Researcher: The target is a DUF6285 domain-containing protein from Alcaligenaceae.

Target sequence: MNNRPYGNELLHAARQALLDGLLPLLPADRTYDALMIANAMAIAARELESRGWPDDRVNDQIARFYRDLGLGDAGASEAGLALKIRNRLIDKSQYPRLRVLLLAMTREKLAISNPKHLRK

Starting minibinder: MEIFKDEDDKQNGALRILLILALAVSNSGIRLSPKEVKEMVEEMKELTGDKEIIELAELLAKEYINKNQ

Folding the sequences together gives this model.
Amino acid sequence: MNNRPYGNELLHAARQALLDGLLPLLPADRTYDALMIANAMAIAARELESRGWPDDRVNDQIARFYRDLGLGDAGASEAGLALKIRNRLIDKSQYPRLRVLLLAMTREKLAISNPKHLRK
Amino acid sequence: MEIFKDEDDKQNGALRILLILALAVSNSGIRLSPKEVKEMVEEMKELTGDKEIIELAELLAKEYINKNQ
């Protein structure tokens, strides 16, 4: 389980509170400023997400999988992997390797997230 | 959630569902309702007979629902 909340998650929460709770209360001539602040929060959150999220071990496994397939370094993250699978960018001959990767990643996440399962 | 036409498409869909469930359990940026999670597991079972993948998807779904009640 990732430790929470992270800076990017705090920024998304603050942005949501601004847009949902504060923006409707502002005078019309302050609406643009609030939207620009919310956008700045979203940009900062995306930058934090790209700087090495706490699951770097998983990202390293994905990057290695990409190198084994001859893929570039782009998108060596769980979200990037999901996008490649969705877009059919992983050849079907590689599905056995992808399965091995995904099972390993999943078991690691479950061991962290649910220690009770491991004791059973 | 997707239309799958052949066995390769079905395997792709099953692997994708497993990854999305794993991401949801570990990443607060993914929000799924209990209904959506249960539907994803049922779709997984229609896409693959791979009992190991199905078992892990069920465990992920159970963990996600328990954490987000």

Modeller: All structures and binding outcomes here are computed, and none has been measured experimentally.

Researcher: The first trial makes the replacement L19M in the binder's first helix. What happens?

Modeller: Predicted affinity increases greatly. L19 packs against target L81, A82 and L102; methionine keeps these and also reaches E78, I85 and M105. Its longer, flexible chain probably fills this largely hydrophobic patch better, outweighing small losses at binder S26 and E63. This becomes the current lead.

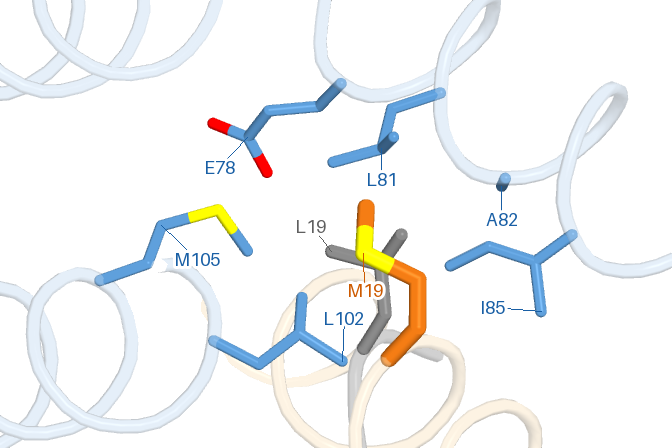
L19M, with the old side chain in gray, the new in orange, and target E78, L81, A82, I85, L102 and M105 in blue. The close-ups each come from a single predicted structure, whose polar contacts are dashed; only those that persist from model to model count as bonds in the text.

Researcher: What about M19K with V25T, in the same helix?

Modeller: That design is expected to be a much weaker binder, and it has no reliable pose. Lysine would put a charge into the greasy patch that methionine fills, a likely cause. Binder V25 only grazes target S113, though its replacement may contribute. M19 stays.

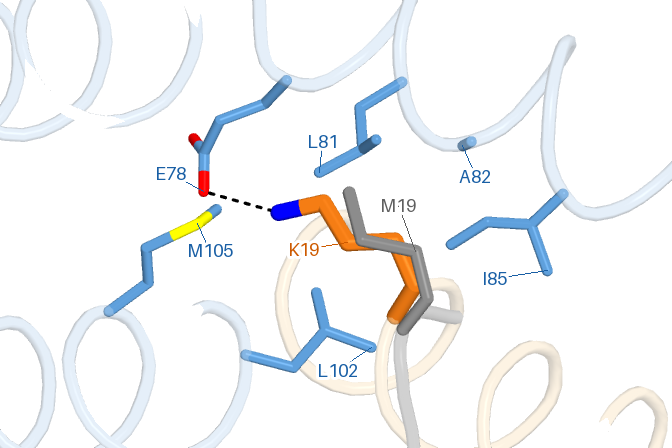
M19K beside target E78, L81, A82, I85, L102 and M105.

Researcher: And V25M, together with L59A and L60W in the third helix?

Modeller: The combination is predicted to diminish binding sharply. Binder M25 gains target K109, but A59 trades L110 for H117, and W60 hardly meets T106 and L110, which L60 packs against. Losing the leucines' fit around L110 plausibly matters more than the gains at binder M25, I53 and E63.

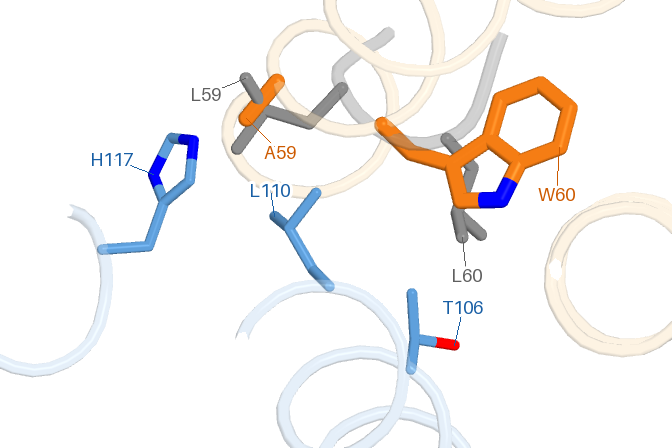
L60W and L59A with target T106, L110 and H117.

Researcher: How do D8P, L18N and L56H fare together?

Modeller: Predicted affinity decreases steeply, and the binder cannot be placed with confidence. In the current lead, D8 forms a salt bridge with target K92, L18 packs on L102, and L56 lies against L103, T106 and R107. Proline removes the charge and may strain the first helix, while the other replacements make hydrophobic contacts more polar. Any could be responsible.

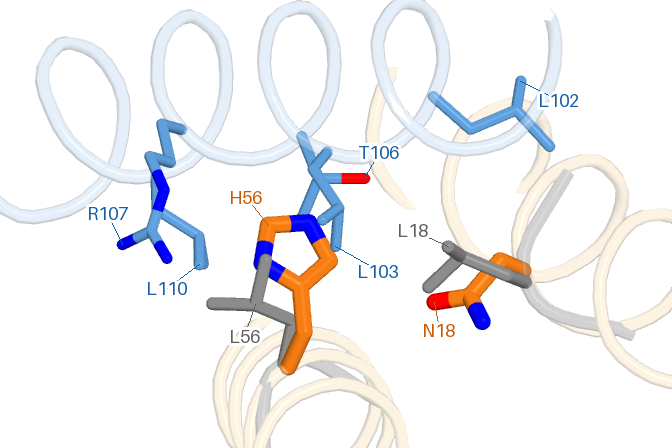
L56H and L18N, overlaid on the earlier pose, with target L102, L103, T106, R107 and L110.

Researcher: Suppose the replacements are L18A, E52Y and L56R.

Modeller: This variant is predicted to bind far more weakly, again without a trustworthy pose. Alanine offers less surface to target L102. In the binder's third helix, tyrosine cannot reproduce E52's salt bridges to target R99 and R107, and R56 would bring positive charge near R107. A poorer charge match may be part of the explanation.

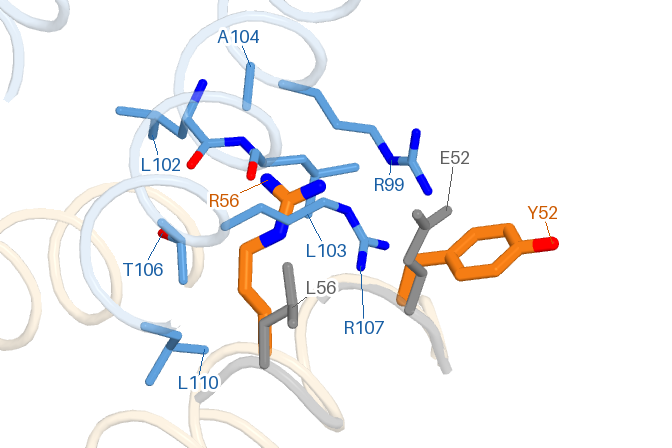
L56R and E52Y, overlaid on the earlier pose, with target R99, L102, L103, T106 and R107.

Researcher: What does R16Q do alongside E52K?

Modeller: The pair is predicted to diminish binding greatly, leaving no dependable pose. Binder R16 packs on target I85 and R86, although it sits near the like charge of R88. Glutamine could ease that repulsion but lose packing. Lysine at 52 would face target R99 and R107 with their own charge, which makes it the likelier culprit.

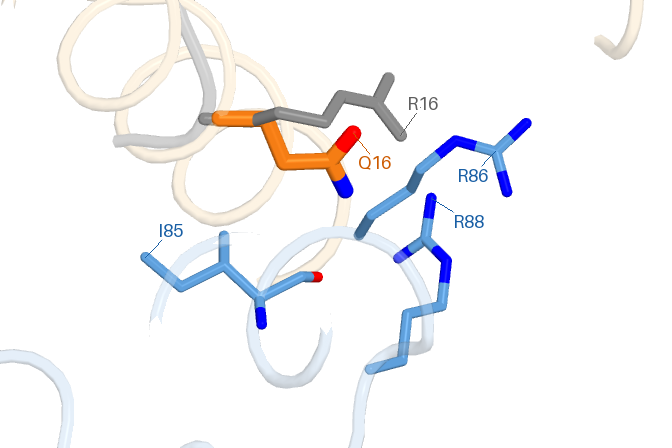
R16Q, overlaid on the earlier pose, with target I85, R86 and R88.

Researcher: Take N12Y in the first helix, with L56A and E63R in the third.

Modeller: This is expected to be a stronger binder. Y12 keeps asparagine's hydrogen bond to the target I85 backbone and its packing on R88 and Y95, adding a bond to the R86 backbone and packing on I85. Binder R63 adds packing on target L110 and a hydrogen bond to S113. These gains seem to outweigh A56 retaining only target T106, and some lost packing by binder R16 and L60. All three replacements enter the current lead.

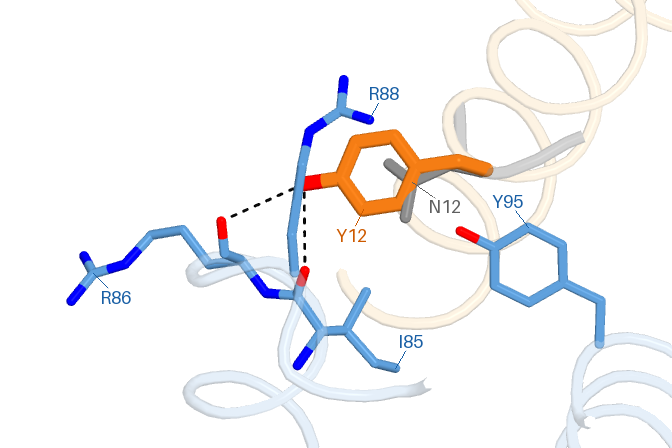
N12Y, with the old binder overlaid on the new pose, beside target I85, R86, R88 and Y95.

Researcher: What follows from L18V, L23K and E52P?

Modeller: Predicted affinity decreases markedly, and the pose shifts. Binder V18 only brushes target L102, and K23 barely reaches E78, where both leucines packed. P52 still touches target L103 but loses the salt bridges to R99 and R107, and may distort its helix. Hydrogen bonds from binder A22 and R63 also disappear, so the blame cannot be pinned on one replacement.

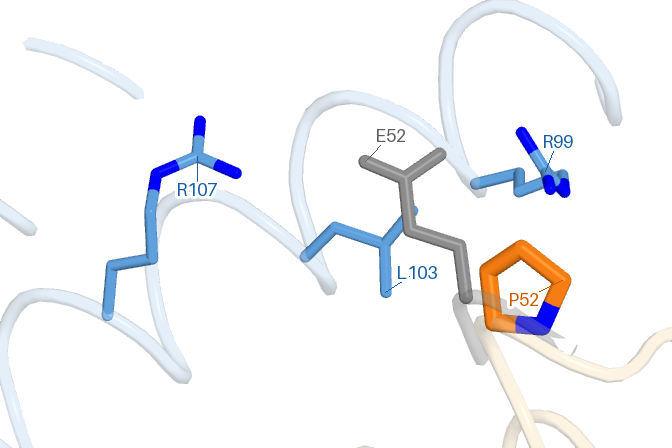
E52P with target R99, L103 and R107.

Researcher: How about Y12Q, L59I and R63Q?

Modeller: The result is predicted to bind much more weakly. Binder Q12 still touches target R88 and Y95, but loses the packing on I85 and the backbone hydrogen bonds. Q63 loses target S113, while I59 keeps L110. The lost contacts point to positions 12 and 63, without separating them.

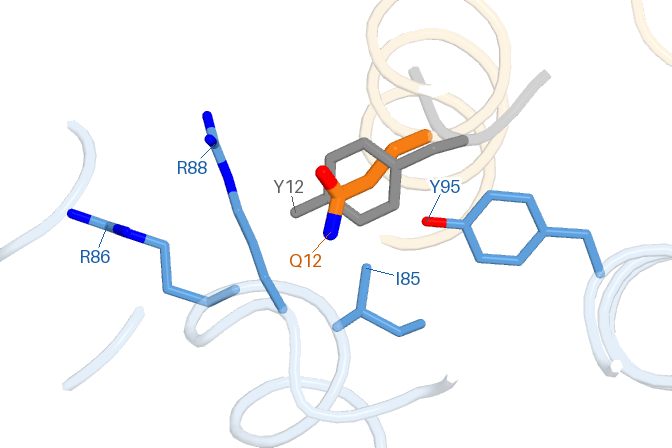
Y12Q with target I85, R86, R88 and Y95.

Researcher: And D8E alone?

Modeller: Predicted affinity is essentially unchanged. Binder E8 packs on target K92 and forms a salt bridge with it, just as aspartate does. Lysine's flexibility probably accommodates either length of acid. The current lead keeps D8.

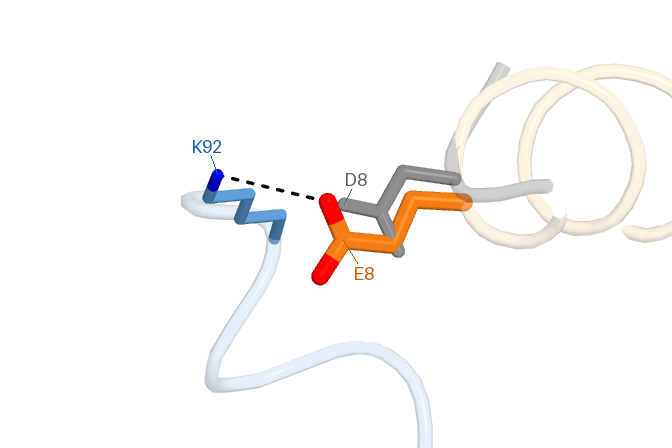
D8E, with the old binder overlaid on the new pose, beside target K92.

Researcher: What is the effect of Y12D by itself?

Modeller: It is predicted to diminish binding. Binder D12 forms a salt bridge with target R88 and a hydrogen bond to Y95, but gives up the packing on I85 and R88 and tyrosine's backbone bonds. Binder R16 picks up a bond to the target R86 backbone, while nearing R88's like charge. This isolates position 12, and suggests that tyrosine's bulk and reach are worth more than a charge pair.

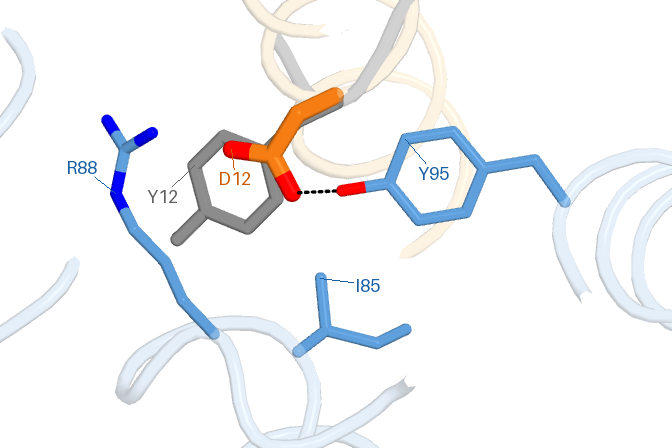
Y12D, with the old binder overlaid on the new pose, beside target I85, R88 and Y95.

Researcher: Consider E52R with L59M.

Modeller: The design is expected to be a weaker binder. R52 still packs on target L103, but the salt bridges give way to a like charge beside R99, and the pose moves. Binder M59 keeps target L110, and L60 regains it, so the charge reversal looks the more probable cause.

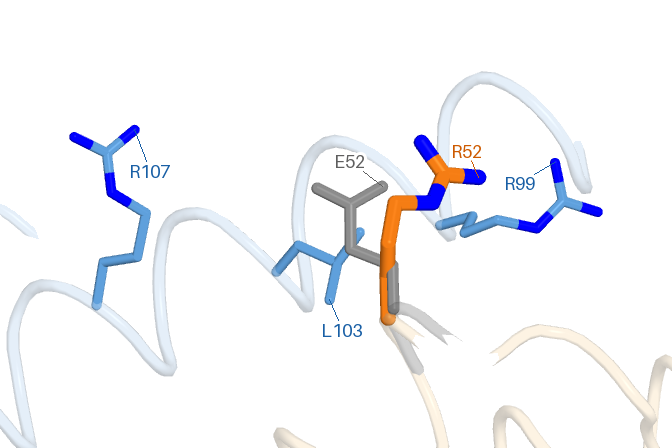
E52R with target R99, L103 and R107.

Researcher: What do I20T and A22I bring to the first helix?

Modeller: Together they are predicted to boost binding. Binder A22 packs on target K109 and hydrogen-bonds to it through the backbone. Isoleucine loses that bond but keeps the packing and adds L102 and M105, extending the hydrophobic contact beside binder M19. Position 20 has no lasting target contact either way, so I22 probably explains the gain. Both join the current lead.

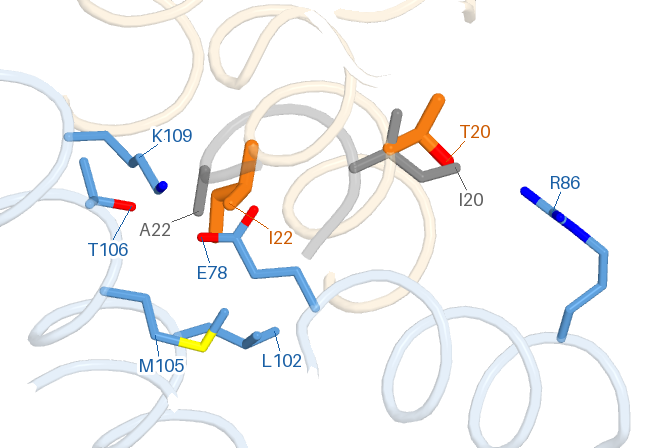
A22I and I20T with target E78, R86, L102, M105, T106 and K109.

Researcher: What about L23E, with R31K in a binder loop?

Modeller: Predicted affinity stays about level. Binder E23 keeps leucine's contact with target A82, loses E78 and gains a salt bridge to R86, perhaps an even trade. Neither residue at 31 makes steady contact with the target. The current lead stands.

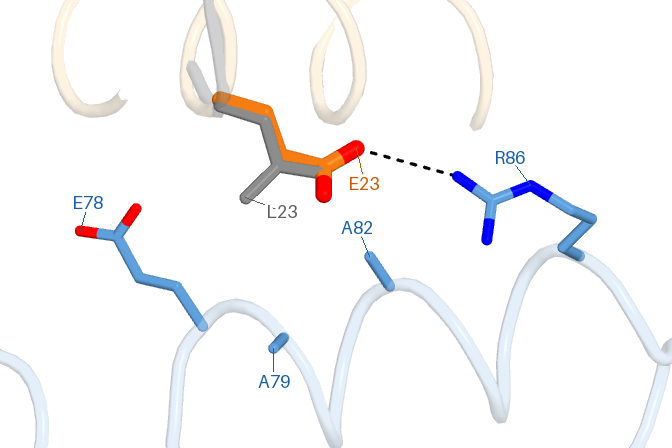
L23E with target E78, A79, A82 and R86.

Researcher: And L23E with S33P and N66D?

Modeller: Again, little change in binding is expected. Binder E23 touches only target A82 this time, so the salt bridge seems unnecessary for holding level, and position 23 may simply tolerate glutamate. Binder positions 33, in a loop, and 66, in the third helix, do not steadily engage the target. None of these is kept.

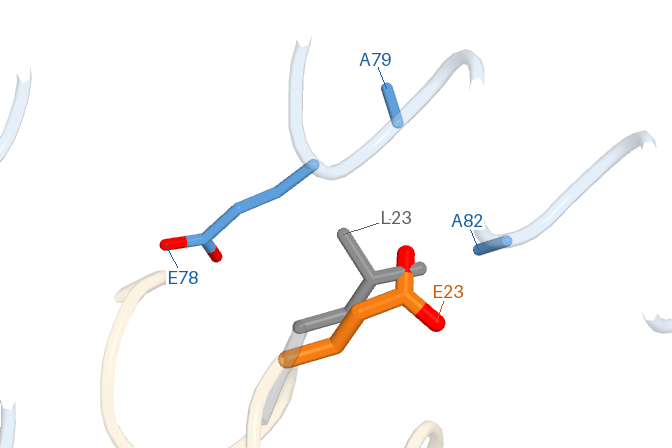
L23E with target E78, A79 and A82.

Researcher: How does the binder respond to I22M, R31L and E52R?

Modeller: Predicted affinity decreases. Binder M22 keeps target L102 and M105 but swaps K109 for T106, and L31 makes no consistent contact. R52 touches target L103 but turns the salt bridge with R99 into a likely repulsion, and binder Q11 loses target Y95. The charge reversal is again a suspect, although M22 may contribute.

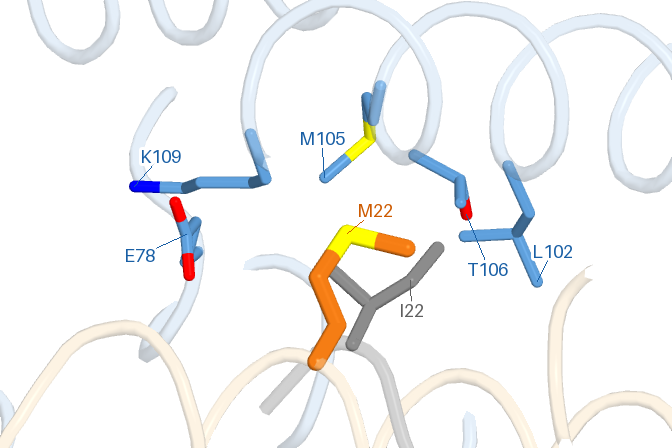
I22M with target E78, L102, M105, T106 and K109.

Researcher: Which design comes out best overall?

Modeller: The one carrying N12Y, L19M, I20T, A22I, L56A and E63R. It is predicted to bind far more tightly than the starting design, with a confidently modelled interface.

Final sequence: MEIFKDEDDKQYGALRILMTLILAVSNSGIRLSPKEVKEMVEEMKELTGDKEIIEAAELLAKRYINKNQ

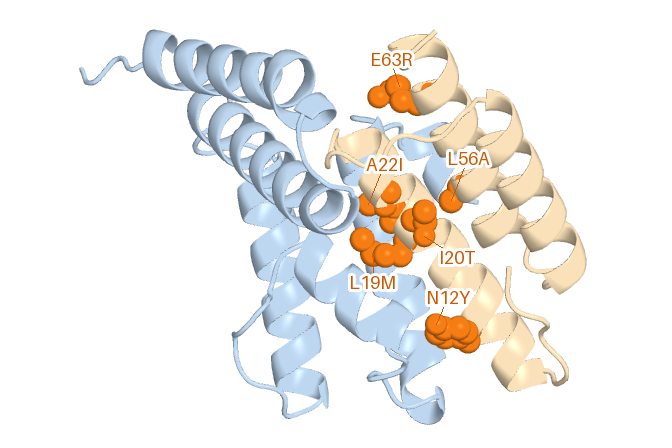
The final complex, with the target pale blue, the binder pale orange and side chains differing from the start as orange spheres.

Researcher: So what does this target want from a binder?

Modeller: The predictions favor a first helix that fills the hydrophobic surface around target L81, I85, L102 and M105. Methionine at binder position 19 has the clearest support, joined by L15, L18 and probably I22. Position 12 favors tyrosine, which packs on target I85, R88 and Y95 while hydrogen-bonding to the backbone.

Around that core, acids meet the target's positive charges: binder D8, or equally glutamate, pairs with K92, D9 with R88, and D50 and E52 with R99. The third helix covers target T106 and L110 with L59, L60 and R63, and alanine can suffice at 56. Binder position 23 accepts leucine or glutamate.

The predictions argue against smaller polar residues at binder position 12. With less certainty, since these replacements come in combinations, they also disfavor lysine at 19, shrinking L18, tryptophan at 60 and proline within the contacting helices. Every variant that gives up E52 is predicted to bind more weakly, so they favor keeping an acid opposite target R99.